# Substitutions in a minibinder against ParE

The target is plasmid stabilization system protein ParE from Hyphomicrobiales.

Target sequence: MKVTVSPDAREYITTEGRYLRARHPGAARQFLDDVKKLRQALSQFPEMGRQTDEMPAPGVLRFVMGSYLVDYEVGEDEVVILKMRHGRQRPPSVEIEDDFDYEDDASRRFDGP

Starting binder sequence: MTPKERDIAGKLRDHAKYQRYLDGKMAEARAVLAQGGLSDKTRRQWSAKLAYTQELMADELARRRRRAAQ

This is the structural model for those sequences.
Amino acid sequence: MKVTVSPDAREYITTEGRYLRARHPGAARQFLDDVKKLRQALSQFPEMGRQTDEMPAPGVLRFVMGSYLVDYEVGEDEVVILKMRHGRQRPPSVEIEDDFDYEDDASRRFDGP
Amino acid sequence: MTPKERDIAGKLRDHAKYQRYLDGKMAEARAVLAQGGLSDKTRRQWSAKLAYTQELMADELARRRRRAAQ
């Protein structure tokens, strides 16, 4: 079965791969290899994901790929990977600039996002 | 048309195709929800599908706005 990657998921994979490569090239390689293996697995076993109470949407399944959650939809002719994001193991290592302050960004401007 | 303009047009078509995909999924969910006699479980499932697909569309439209501002 053909596996298609949505623009949303493609952007996430590209951004995450670049982020990892800058910090841990071996982890970046593993991440991209995991994505490749996931696509191969979904091509053979499109129903391997789970429908959960968090997202009980018909036709949409979730697969846990290490620290990532992958949402995908099974159609007649293809699987569409809809979205990928970091899962529960979200590192609160403050990456997020403490609740992104829109007013600070607007009044000051962008020193950095 | 320049090669850069052709490349931009091709990327817009890919995003437009995805928008049509999402529109189709929202229309399907709305059609199911318009039926009478749905169980509570089925209604909850399709309401979740509609909300989730609307989120995907909102994210896609936001992404297109960022690209257009470039």

All structures and binding outcomes here come from computed models of the complex, not from measurements.

## Isoleucine in place of Gln45, lysine in place of Arg63

Is the predicted effect of these binder substitutions on affinity positive, negative or null? Negative, so the starting design remains the incumbent, the best so far. Position 45 still rests against target Pro58. Lys63 keeps the salt bridges to target Asp8 and Glu11 but loses arginine's packing against Asp8. These modest changes do not reveal which substitution is responsible.

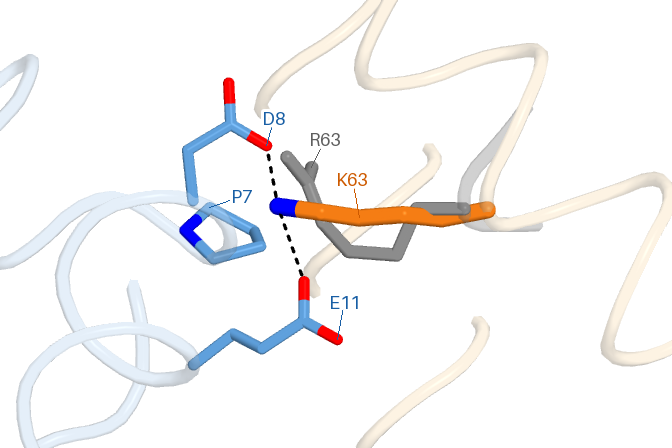
Lysine (orange) in place of Arg63 (gray) near target Pro7, Asp8 and Glu11 (blue), with the old binder overlaid on the new pose. The close-ups each come from a single predicted structure, whose polar contacts are dashed; only those that persist from model to model count as bonds in the text.

## Phenylalanine in place of Arg63

Should this variant bind better or worse than the incumbent? Neither; predicted binding is about equal. Phenylalanine gives up the salt bridges to target Asp8 and Glu11 and lies against Glu11, suggesting that packing can stand in for charge pairing here.

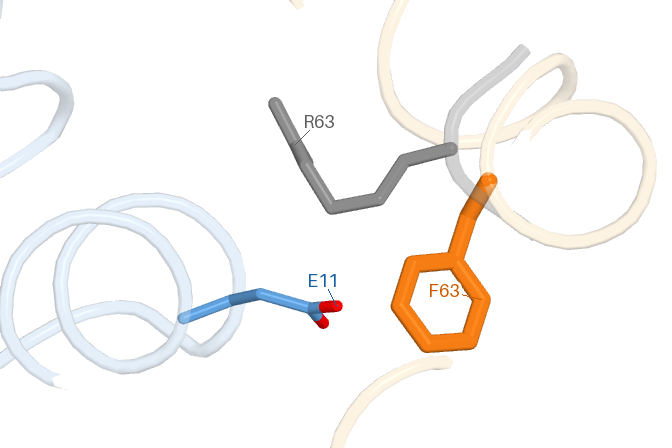
Phenylalanine in place of Arg63 near target Glu11, with the old binder overlaid.

## Valine in place of Tyr18

Does valine make a better, worse or equivalent binder? A far worse one, by prediction. Tyr18 lies against target Ser6 and Pro7, which a short, branched side chain may not reach. No reliable pose emerges to confirm this.

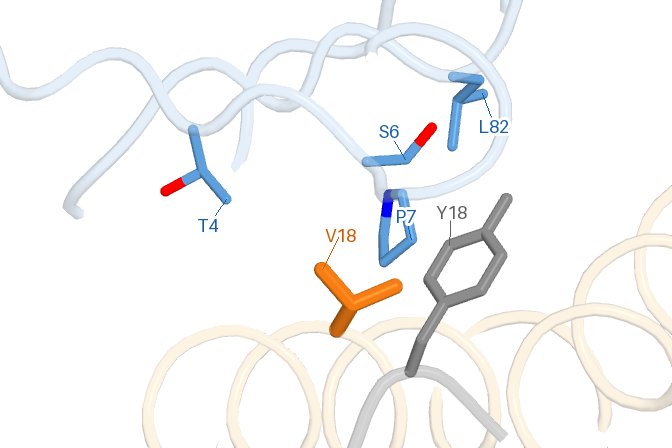
Valine in place of Tyr18, with target Ser6, Pro7 and Leu82.

## Phenylalanine in place of Gln45, proline in place of Arg66

What is the likely effect of this pair? A predicted loss in binding. Phe45 still meets target Pro58, but Pro66 drops the salt bridge to target Glu11 and may disturb the second helix. The binder shifts, separating its Lys25 from target Glu73 and its Trp46 from target Pro58. Either substitution could contribute.

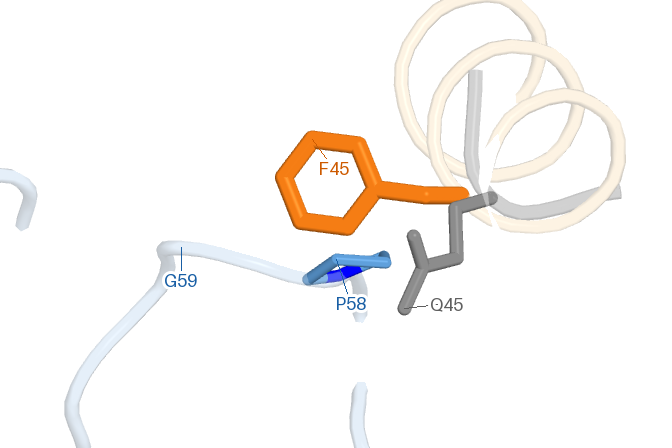
Phenylalanine in place of Gln45 near target Pro58 and Gly59, with the old binder overlaid.

## Tyrosine in place of Trp46

Is the computed effect on affinity positive, negative or null? Null. Both aromatic side chains sit against Pro58 in a target loop, so the smaller ring appears sufficient.

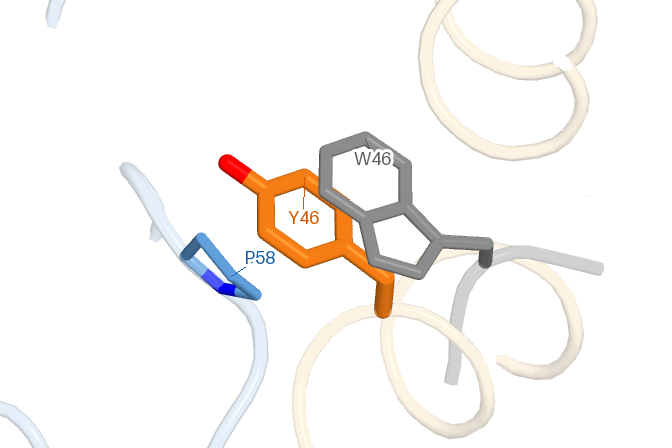
Tyrosine in place of Trp46 beside target Pro58.

## Asparagine in place of Glu60

Does asparagine leave predicted binding better or worse? Better, and this variant becomes the incumbent. Glu60 only grazes target Pro7, while Asn60 brushes both Pro7 and Asp8; binder Tyr18 also gains contact with target Leu82. Removing a negative charge near the acidic Asp8 plausibly helps.

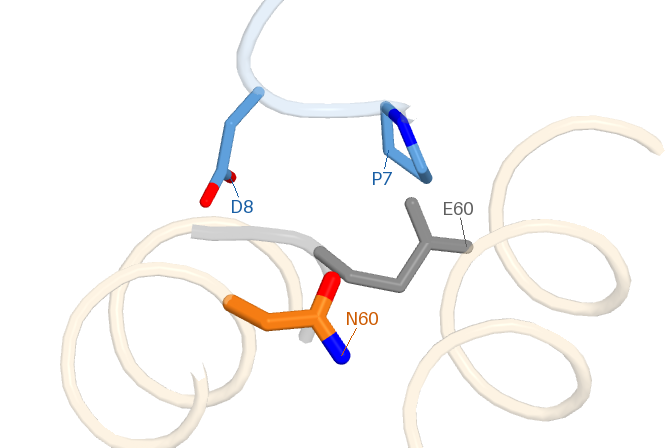
Asparagine in place of Glu60 near target Pro7 and Asp8.

## Leucine in place of Arg63, valine in place of Arg67

Is this binder better than, worse than or equivalent to the Asn60 incumbent? Equivalent, as modelled. Leu63 trades salt bridges with target Asp8 and Glu11 for packing against Pro7 and Glu11, perhaps an even exchange. Neither residue at position 67 engages the target consistently.

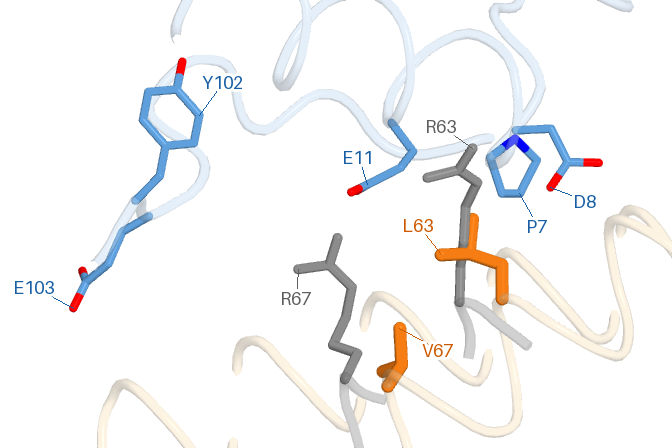
Leucine in place of Arg63 and valine in place of Arg67, with target Pro7, Asp8, Glu11 and Glu103.

## Aspartate in place of Lys25, tryptophan in place of Glu55

What are these substitutions likely to do? Cause a large loss in predicted binding, with no dependable pose. Lys25 forms a salt bridge with target Glu73, which aspartate would probably repel. However, tryptophan also adds bulk where Glu55 only skims target Lys83, so the cause is unresolved.

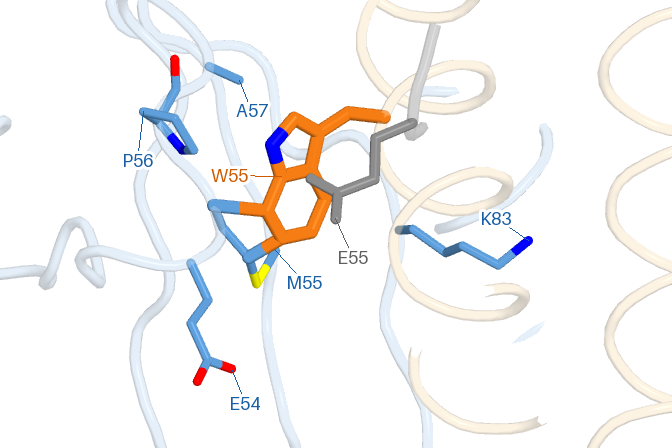
Tryptophan in place of Glu55, with target Met55, Pro56 and Lys83.

## Histidine in place of Tyr21

Is the expected effect on affinity positive, negative or null? Null. Tyrosine's hydrogen bond to target Glu73 and contact with Val80 disappear, while histidine meets target Phe110. New contacts with target Glu103, including a salt bridge from binder Arg67, may help compensate.

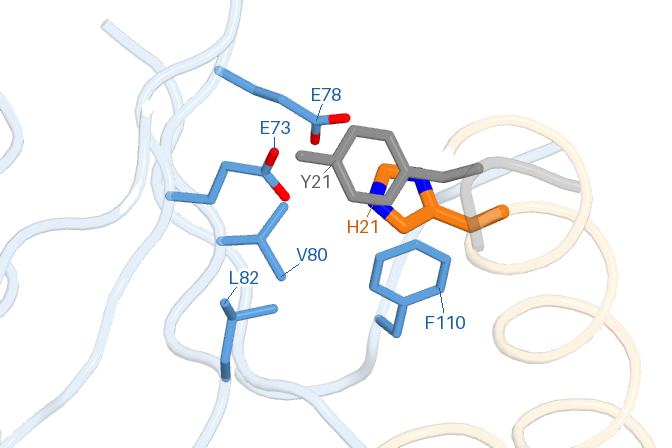
Histidine in place of Tyr21, with target Glu73, Val80 and Phe110.

## Arginine in place of Tyr52, lysine in place of Arg67

Should this variant bind better or worse than the incumbent? Worse, the prediction says. Tyr52 nestles among target Met55, Val60 and Leu82 and hydrogen-bonds to Asp71. Arginine forms a salt bridge with Asp71 but loses the packing. That seems the likelier cause, since position 67 has no lasting contact either way, though neither substitution is tested alone.

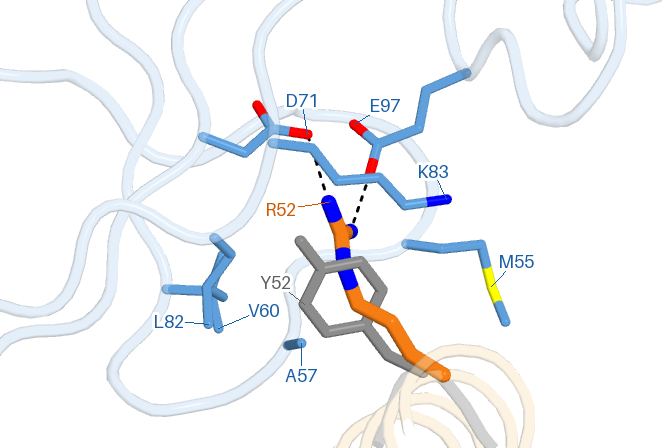
Arginine in place of Tyr52, with target Met55, Val60, Asp71 and Leu82.

## Histidine in place of Tyr18

Does histidine give a better, worse or equivalent binder? A predicted equivalent. It loses contact with target Leu82 but stays against Ser6 and Pro7. Given the valine result, a flat ring reaching those two residues seems to be what matters.

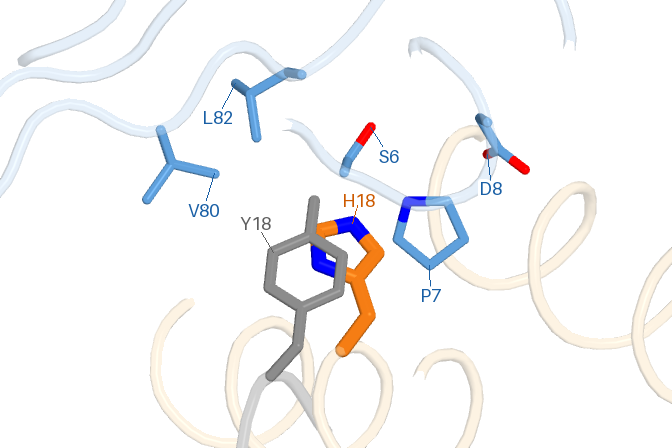
Histidine in place of Tyr18, with target Ser6, Pro7 and Leu82.

## Isoleucine in place of Lys25, tyrosine in place of Lys49

What is the likely effect of replacing both lysines? A large predicted loss in binding. Both form salt bridges with target Glu73, and Lys49 also hydrogen-bonds to the backbone of target Pro58. The variant docks differently, with Tyr49 against target Phe45, Met48 and Phe63. The positive charges may together anchor the original orientation.

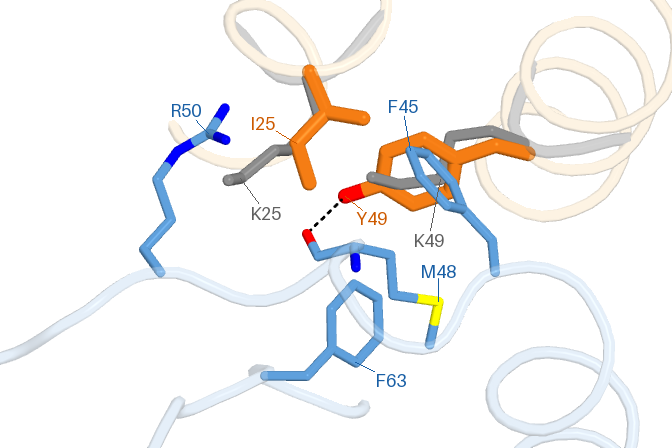
Isoleucine in place of Lys25 and tyrosine in place of Lys49, with target Phe45, Met48 and Phe63 and the old binder overlaid.

## Arginine in place of Lys49

Is the modelled effect on affinity positive, negative or null? Null. Arginine preserves the packing against target Ala57, Pro58 and Val60, the backbone hydrogen bond and the Glu73 salt bridge. Either long, positive side chain appears to fit.

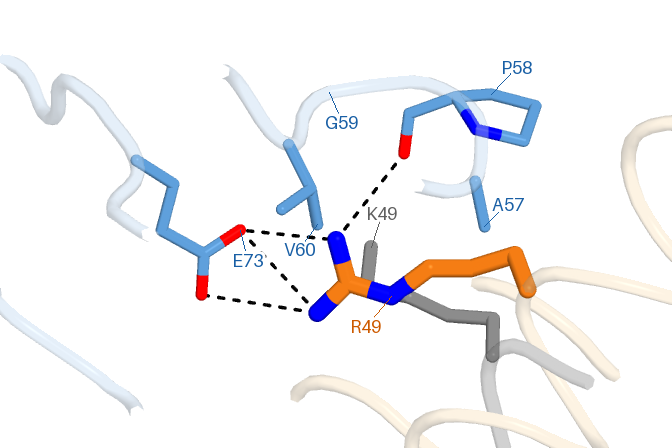
Arginine in place of Lys49, with target Ala57, Pro58, Val60 and Glu73.

## Isoleucine in place of His15, leucine in place of Arg63

Does this pair leave predicted binding better or worse? Better, and both join Asn60 in the incumbent. Ile15 keeps histidine's contact with target Pro7, while Leu63 gives up the salt bridges and lies against target Pro7 and Glu11. Hydrophobic side chains from both helices may cover the proline ring more effectively. Leu63 brings no gain when paired with Val67, which hints at a role for Ile15, but no variant isolates it.

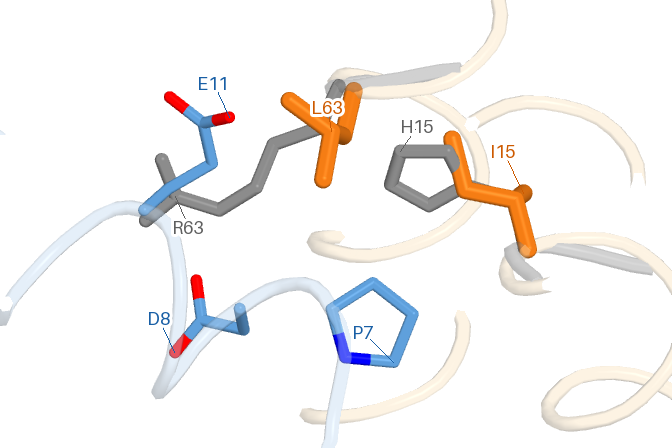
Isoleucine in place of His15 and leucine in place of Arg63, with target Pro7, Asp8 and Glu11 and the old binder overlaid.

## Proline in place of Asp7

Is the proline variant a better, worse or equivalent binder? Equivalent, by computation. It removes a negative charge near target Asp101 and makes no persistent contact. That repulsion may be minor, or proline's cost to the first helix may offset the relief.

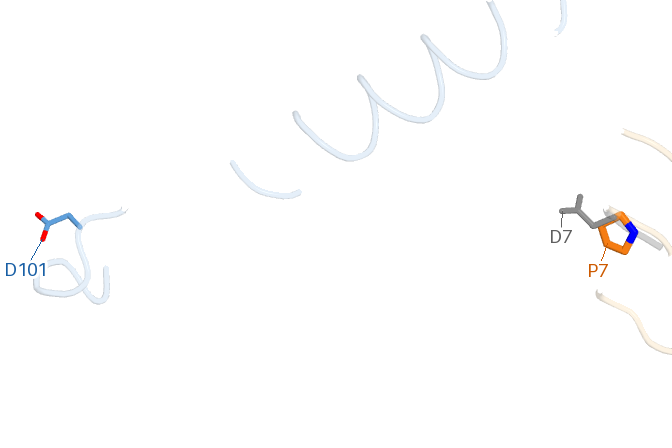
Proline in place of binder Asp7, with target Asp101.

## Glycine in place of Asp59

What is glycine likely to do? No real change in binding is predicted. Asp59 sits near the like-charged target Asp8, which glycine touches only lightly. Any benefit may be cancelled by glycine's tendency to loosen helices.

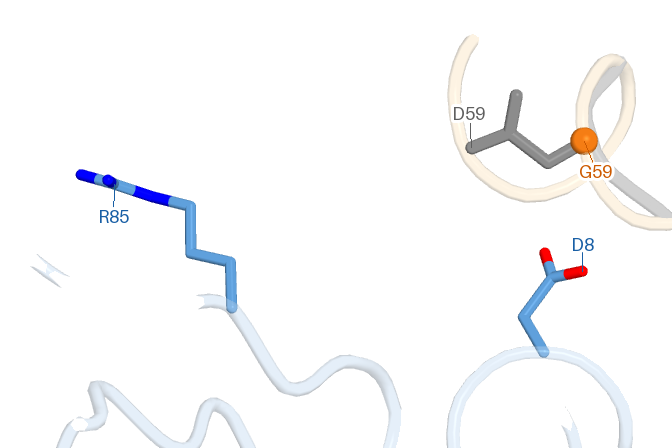
Glycine in place of Asp59, with target Asp8 and Arg85.

## Glycine in place of Lys17, phenylalanine in place of Leu56

Is the predicted effect on affinity positive, negative or null? Strongly negative. Gly17 loses contact with target Phe110, while Phe56 still meets target Leu82 and Lys83. The binder shifts, and its Tyr52 parts from target Asp71. A looser first helix, extra bulk at position 56 or both could be responsible.

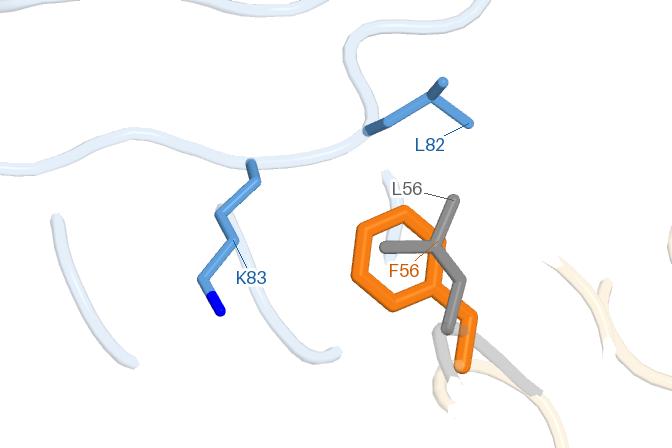
Phenylalanine in place of Leu56 near target Leu82 and Lys83, with the old binder overlaid.

## Glutamate in place of Tyr52

Should this variant bind better or worse than the incumbent? Far worse, by prediction, and its placement is uncertain. Glutamate removes the ring that lies against target Met55 and Val60 and would put a negative charge near Asp71, tyrosine's hydrogen-bond partner. Both changes probably hurt.

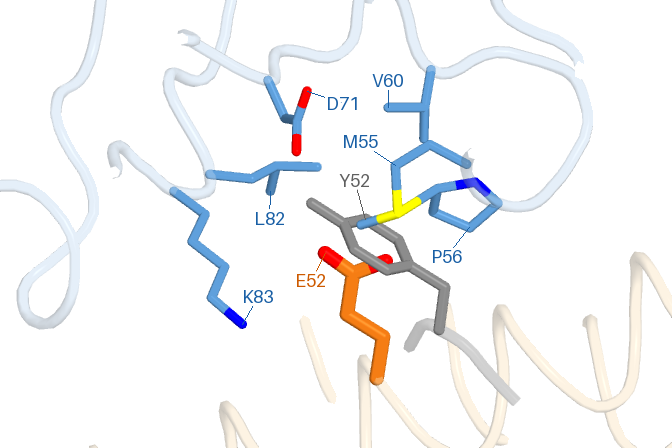
Glutamate in place of Tyr52, with target Met55, Val60 and Asp71.

## What ParE wants from a binder

The best design overall carries isoleucine in place of His15, asparagine in place of Glu60 and leucine in place of Arg63. It is predicted to bind far better than the start, with a confidently modelled interface.

Its sequence: MTPKERDIAGKLRDIAKYQRYLDGKMAEARAVLAQGGLSDKTRRQWSAKLAYTQELMADNLALRRRRAAQ

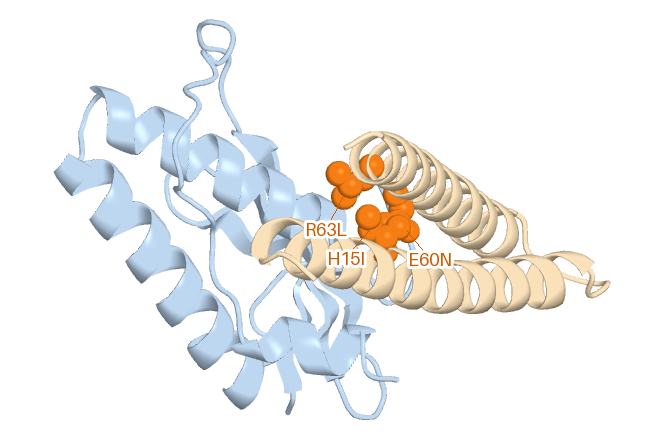
The final complex, with the target pale blue, the binder pale orange and side chains that differ from the start as orange spheres.

The predictions favor an interface built around two binder rings: tyrosine or histidine at position 18, against target Ser6 and Pro7, and tyrosine at 52, combining hydrophobic packing with a hydrogen bond to target Asp71. They also favor positive side chains facing target Glu73, with lysine at 25 and lysine or arginine at 49. Near target Pro7 and Asp8, they prefer neutral asparagine to glutamate at 60, along with the hydrophobic pair Ile15 and Leu63.

Binder positions 7, 21, 46 and 59 tolerate the substitutions tried. The predictions argue against valine at 18 and glutamate at 52. On the less direct evidence of paired substitutions, they also discourage removing the positive charges near target Glu73, trading the Tyr52 ring for a salt bridge, and combining a helix-weakening residue with added bulk at the interface.